Mutations in a minibinder against a bacterial lectin

The target was a bacterial lectin, a carbohydrate-binding protein, or possibly one domain of it. The site was a surface formed by several β-strands and the loops beside them.

Target sequence: MALTVIRTARPSPAWQESYVRVKKGQRLVIDGEGAWSPDLQNRTGWCGADGLPKTPGSNDYLLPGTNIGALIAKIGNTVFAVGSRYDNPAPDDGVIFLAMNESPHNNNQAGSLLAQIIIFDDK

Starting binder, 64 residues with three helices: EFDYVFTDNTPESRKAARDSVLRNIFEQIQEYYDEGDYESLLNAIDMLAKSPSFRRLLREALGV

A model of the two together, with the target as the first chain:
């Protein structure tokens, strides 16, 4: 049995509450589809959920070392990369939040992604 | 504690979400055109045309 929800992910470093709760270890699938841009002034800045290839964010970004513009998630105290598809046990307990891997000080983003969240009953 | 169990897995809600996503993308494309930033417009169109994820989303939203 699985719970499936559809959310719109805005191209924002502000954590967006999905209103979906998961327990650590439950199989969690998150898909990201569509296109967004972390930087409208960058002619090659449009990307999908995997973000800008080979462009890791600095320590100013929500998830340092992950590509700028990537779809990321937070559950409890754990922030992790989602990309176009995450299919792993949930790394923590709590409500799932979504964001773009971006600096909170930046404000030149556009577009959006469709995020599908699927949580499986464990056992 | 707030009830966080939302199930929104209907064809109507899925369509509405996809339409919203596409609208956000096309609004920026329109803005490039309105501002005369045709270089950005062409680059964005090229990237979108090459995106399997965007192409799939668009085809699903249009029913073609």
């Amino acid at each position: 049995m699985a719970l499936t929800v559809i959310r719109t992910a805005r191209p924002s470093p502000a954590w967006q509450e999905s209103y979906v709760r998961v327990k650590k270890g439950q199989r969690l699938v998150i898909d990201g589809e569509g296109a967004w841009s972390p930087d409208l002034q960058n002619r090659t800045g449009w990307c999908g959920a995997d973000g800008l290839p080979k462009t890791p964010g600095s320590n100013d970004y929500l998830l340092p070392g992950t590509n700028i513009g990537a779809l990321i998630a937070k559950i409890g105290n754990t922030v992790f990369a989602v990309g176009s598809r995450y299919d792993n046990p949930a790394p923590d307990d709590g409500v799932i939040f979504l964001a773009m891997n971006e600096s909170p000080h930046n404000n030149n983003q556009a577009g959006s992604l469709l995020a599908q969240i699927i949580i499986f009953d464990d056992k | 504690e707030f009830d966080y169990v939302f199930t929104d897995n209907t064809p109507e809600s899925r369509k509405a979400a996809r339409d919203s996503v596409l609208r956000n993308i096309f609004e920026q494309i329109q803005e490039y055109y309105d501002e005369g930033d045709y270089e950005s417009l062409l680059n964005a169109i090229d990237m979108l045309a090459k995106s399997p994820s965007f192409r799939r989303l668009l085809r699903e939203a249009l029913g073609v």

At the start, the binder's first helix lay across target residues L113 and L114 on a strand and A110, G111 and S112 in the preceding loop, and reached target W46. The second helix also met W46, the third sat by target E33 and G34, and the N-terminal loop extended toward target Y19. All structures and effects described here were computed, and none was confirmed by experiment. Mutations always refer to the binder, and each mutant was compared with the parent sequence, meaning the best design up to that point.

1. With R18K, N43T and L48A, the complex was predicted to be more loosely bound. In the parent, binder R18 rested on target L114, while N43 and L48 in the second helix only grazed target R43 and A35, respectively. The mutant could not be placed reliably on the target, so its contacts offered no explanation, and the mutations were dropped.

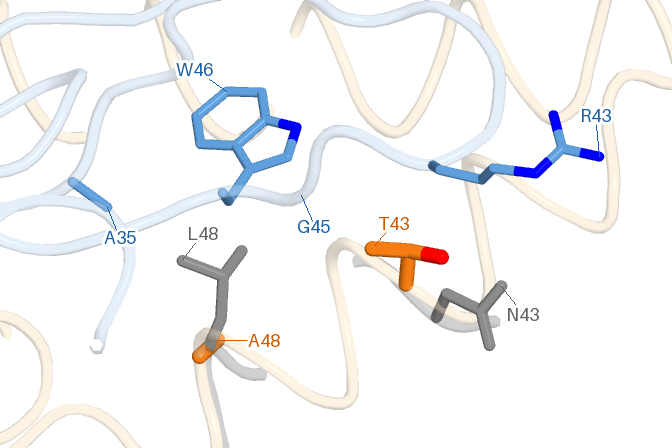
N43T and L48A, with old side chains in gray, new ones in orange, and target A35, R43, G45 and W46 in blue. Only one of the repeated predictions is pictured each time, with dashes for its possible hydrogen bonds; the discussion ignores those that don't recur across predictions.

2. In the R18K mutant, the binder's modelled hold on the target was about unchanged. Lysine lay against target L114 as arginine had, probably because both offer a long aliphatic stem, although binder F6 left target Y19. This suggested that the previous loss involved N43T, L48A or the combination. The parent kept R18.

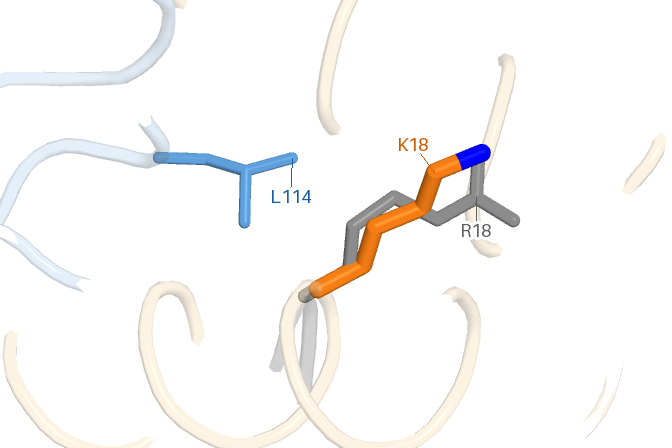
R18K beside target L114.

3. Together, R18Y and E60M decreased the binder's predicted affinity. They put a rigid ring in place of the flexible side chain on target L114 and removed an acid near target E33. No dependable binding geometry emerged, so I could not assign the loss to either mutation. Neither was kept.

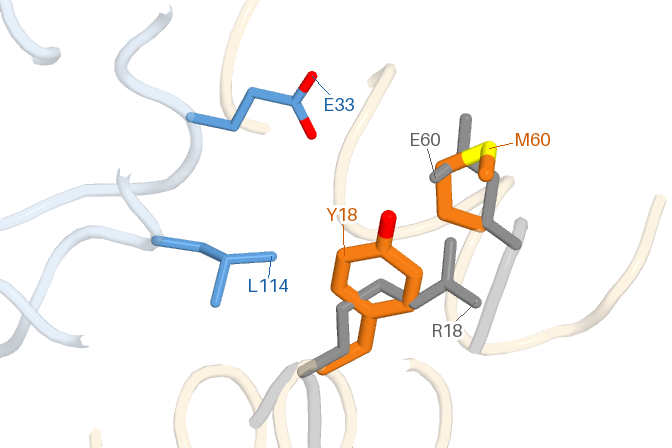
R18Y and E60M with target E33 and L114.

4. Adding T10S and N24V was expected to make binding little different. Binder position 10 made no lasting contact with either side chain. In the first helix, V24 still lay against target G111 and S112 but could not form asparagine's hydrogen bond to S112. Elsewhere, binder L57 gained target L114 and binder R14 lost its hydrogen bond to target Q116. Those bonds appeared dispensable or compensated, and the parent stayed as it was.

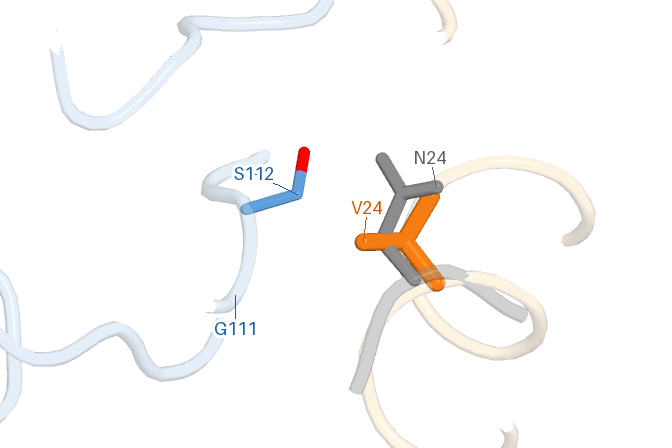
N24V next to target G111 and S112.

5. The binder was changed by M47F, and a large enhancement of predicted binding followed. From the second helix, methionine had reached only target W46, whereas phenylalanine lay against target A35, W46 and C47. A broad, rigid ring probably filled this nonpolar patch better than a flexible chain. In the third helix, R56 also settled against target E33, and L57 against target L114. This mutant became the parent sequence.

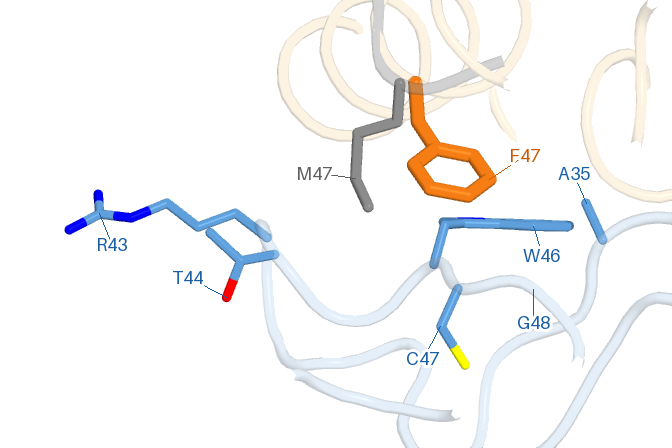
M47F among target A35, R43, T44, W46, C47 and G48.

6. With V21A and Q28T, the modelled complex seemed far more loosely bound. Binder V21, in the first helix, had nestled among target T8, S112, L113 and L114, but alanine reached only S112. Binder T28 kept glutamine's contacts with target W46 and A110, lost L40, and gained a hydrogen bond to the G111 backbone. Lost packing at position 21 was a plausible cause, though it was not isolated, and both mutations were discarded.

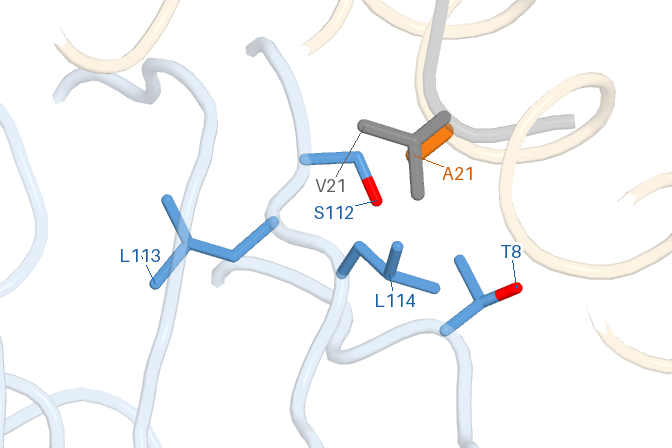
V21A facing target T8, S112, L113 and L114.

7. In the E60H mutant, the computed hold on the target was essentially unchanged. Binder E60, in the third helix, had sat near the like charge of target E33. Histidine merely brushed that residue, while binder L57 gained contact with it and binder Q28 lost target L40. The apparent repulsion therefore seemed to cost little, and E60 remained.

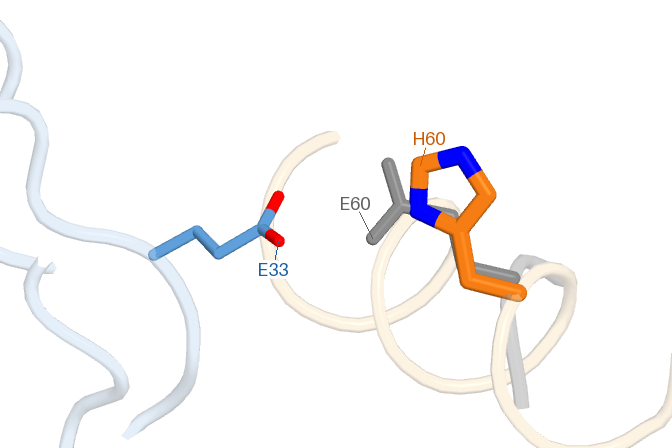
E60H near target E33.

8. The combination of R14F, V21I and E39D greatly decreased predicted affinity. Binder F14 stayed on target I6, and binder I21 kept all of valine's neighbours. In the second helix, E39 had formed a salt bridge with target R43, whereas the shorter aspartate only skimmed target N42. The lost bridge, crowding by isoleucine or removal of the charge at position 14 could each have contributed. The parent was retained.

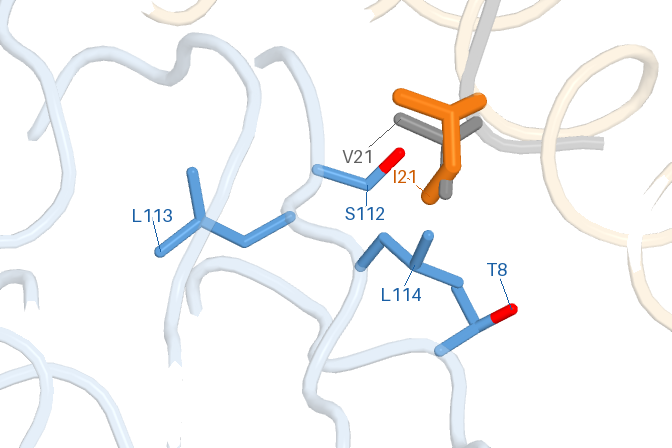
V21I with target T8, S112, L113 and L114.

9. Adding F47D was predicted to make binding much weaker. Aspartate still touched target W46 and formed a hydrogen bond to its backbone, but the ring's contacts with target A35 and C47 were gone. A hydrogen bond apparently could not repay the lost nonpolar surface and the cost of partly burying a charge. F47 stayed.

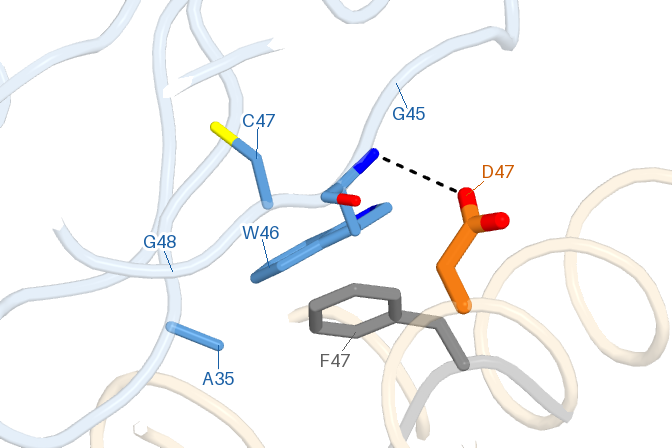
F47D beside target A35, G45, W46, C47 and G48.

10. F2I and V21Y brought a large impairment in computed binding. In the parent, binder F2 lay on target Y19, and binder V21 fitted against target T8 and S112 through L114. The mutant had no trustworthy placement. Tyrosine may have been too bulky for the valine's space, but there were no contacts to confirm that, and the pair was dropped.

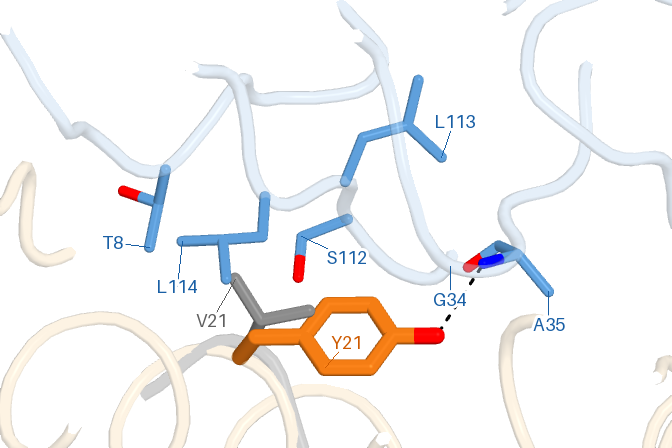
V21Y with target T8, G34, A35, S112, L113 and L114.

11. With I25M, I45L and E60L, the complex was predicted to be far more loosely bound. Binder position 25 kept target A35 but traded G111 for W46, position 45 stayed out of the interface, and L60 made no lasting contact. Binder V21 lost target T8, and binder N24 no longer lay against target S112. The longer methionine may have unseated the first helix, though the other mutations could have disturbed the binder's own packing. None was carried forward.

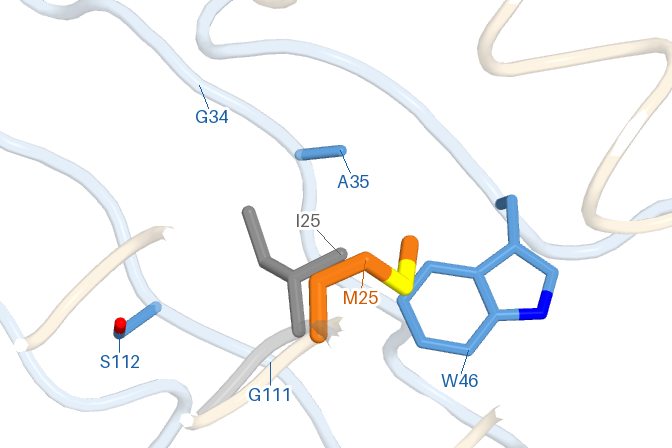
I25M among target G34, A35, W46, G111 and S112.

12. In the mutant carrying D3F, Y32M and F47L, the predicted hold was much weaker. Binder D3 had scarcely reached target R21, but binder Y32 had leaned on target L40 and W46 and hydrogen-bonded to the latter. With F47 also replaced, the tryptophan lost its aromatic partners from both helices. That was a likely cause, although the mutant's position was too uncertain to inspect. The parent stood.

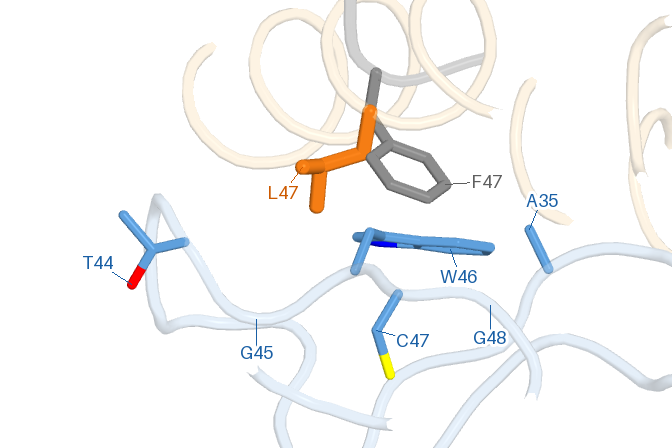
F47L with target A35 and T44 through G48.

13. V21F and Q28I sharply decreased the modelled affinity. The binder adopted a different pose: F21 left the patch around target L113 for target L3 and V5, and I28 lay on target Y19 and V95 instead of L40, W46 and A110. As with tyrosine, a ring at position 21 may not have fitted the original arrangement, though Q28I could also have contributed. Neither was kept.

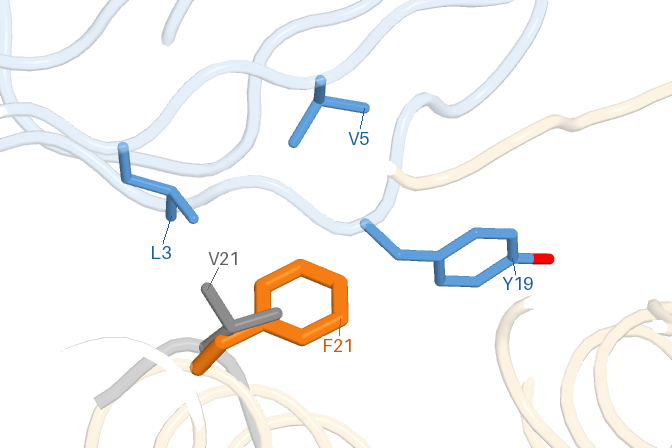
V21F with target L3, V5 and Y19, the old binder laid onto the new pose.

14. Adding F6I and N43D was expected to make binding tighter. In the second helix, N43 had only grazed target R43, whereas D43 formed a hydrogen bond to target T44. Binder position 6 went from no persistent contact to a faint one with target L3. A carboxylate is a good acceptor for a threonine hydroxyl, so N43D offered the clearer rationale, but the mutations were not separated. Both entered the parent sequence.

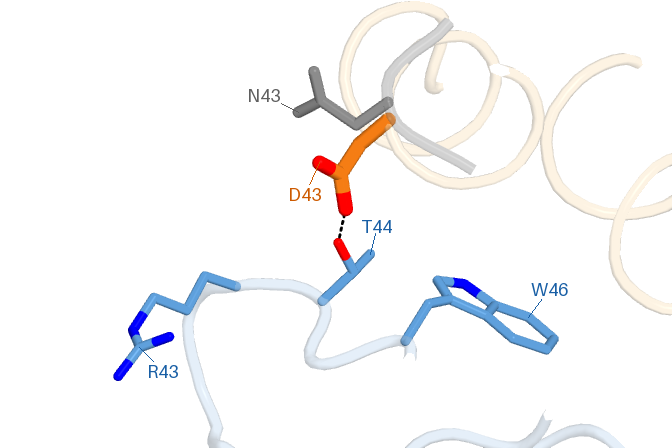
N43D near target R43, T44 and W46.

15. The binder was changed by F2E, N24P and F47D, and predicted binding was severely impaired. Binder position 2 remained free of the target, P24 lost asparagine's contact with target S112, and the pose shifted. Binder D47 again bonded to the target W46 backbone while giving up A35 and C47. F47D had been very costly alone, and proline probably strained the first helix as well. The parent was unchanged.

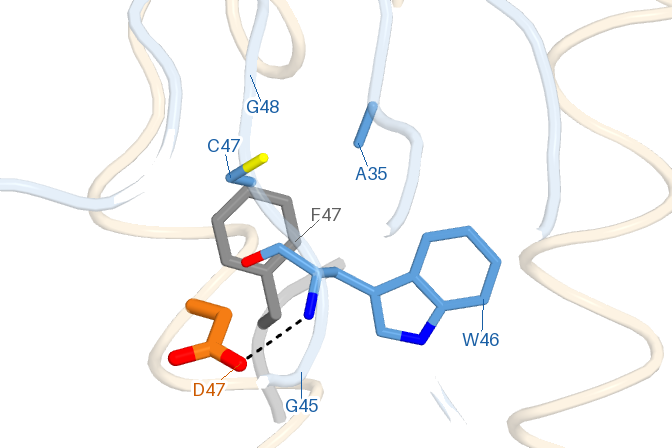
F47D facing target A35, G45, W46, C47 and G48.

16. With E1D, D8N and I25A, the modelled complex seemed more tightly bound. The local contacts did not explain this. Binder position 1 stayed unengaged, N8 lost aspartate's salt bridge to target R7 and hydrogen bond to the target I6 backbone, and A25 gave up target A35 and G111 for a light touch on W46. Elsewhere, however, binder N9 gained a backbone-to-backbone hydrogen bond with target T4, and binder R14 gained a salt bridge to target E33 and contact with L114. The binder may have reseated more favorably, and all three mutations were carried forward.

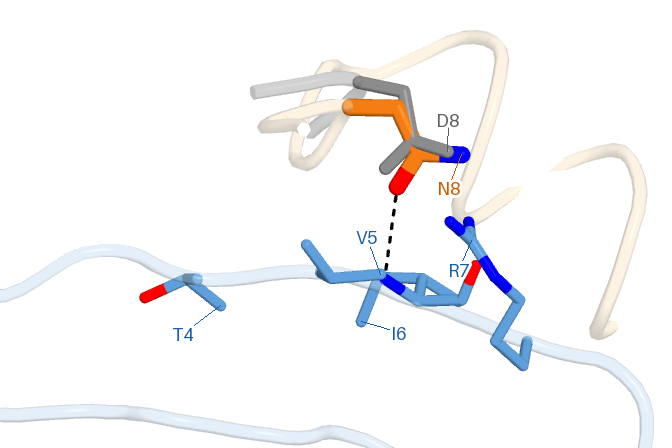
D8N alongside target T4, V5, I6 and R7.

17. In the F47V mutant, the computed hold on the target was far weaker. Phenylalanine had covered target A35, W46, C47 and G48, while valine reached only W46. Binder Y32 also lost target T44, and binder Q28 lost target A110. Taken with methionine, this suggested that hydrophobicity alone was insufficient and that the ring's breadth mattered. F47 was retained.

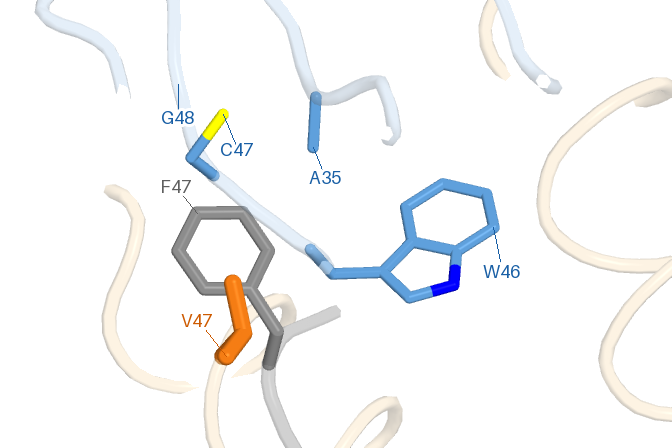
F47V with target A35, W46, C47 and G48.

18. D1E, F2W and Y32L together greatly decreased predicted affinity. Binder positions 1 and 2 had no stable contact before or after. Binder Y32 had lain against target T44 and W46 and hydrogen-bonded to W46, whereas leucine engaged neither, and binder D43 lost its hydrogen bonds to the same residues. The contacts pointed toward Y32L, although it was not tested alone. The mutations were not kept.

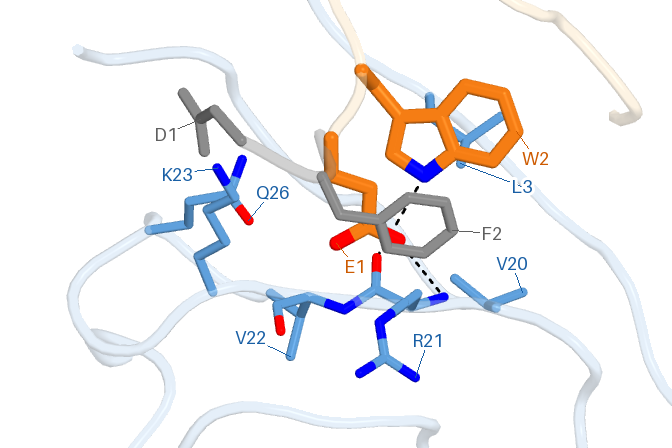
F2W and D1E with target L3, V20, R21, V22, K23 and Q26, the old binder laid onto the new pose.

The best design overall was mutant 16, which carried E1D, F6I, D8N, I25A, N43D and M47F. It was predicted to bind far better than the start, with a confidently modelled interface.

Final binder sequence: DFDYVITNNTPESRKAARDSVLRNAFEQIQEYYDEGDYESLLDAIDFLAKSPSFRRLLREALGV

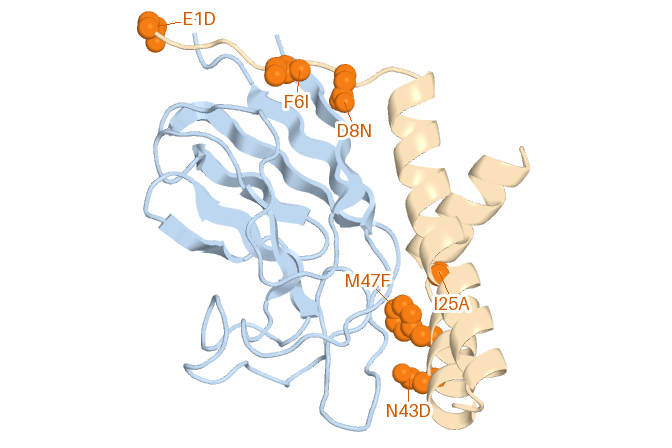
The final complex, with the target in pale blue, the binder in pale orange and side chains that differ from the start as orange spheres.

The predictions favored, above all, a binder that surrounded target W46. The firmest preference was for phenylalanine at binder position 47, spanning target A35 and W46 through G48; methionine, valine and aspartate each fared far worse in direct comparisons. Evidence from combined mutations also favored tyrosine at binder position 32, providing both a ring and a hydrogen bond to target W46, and aspartate at 43, bonding to target T44 and the W46 backbone. Binder Q28 and A44 completed this cluster.

A second patch, target S112 through L114, appeared to suit a compact valine at binder position 21. Every mutant with a smaller or larger residue there fared far worse, though each carried other mutations. At the margins, the best design paired binder R14 and R56 with target E33, bonded the backbone of binder N9 to target T4, and needed only alanine at position 25. R18K, E60H and the pair T10S and N24V made little difference. The predictions argued against shrinking or charging position 47, replacing Y32 with an aliphatic residue, resizing V21 and, more tentatively, putting proline in the first helix.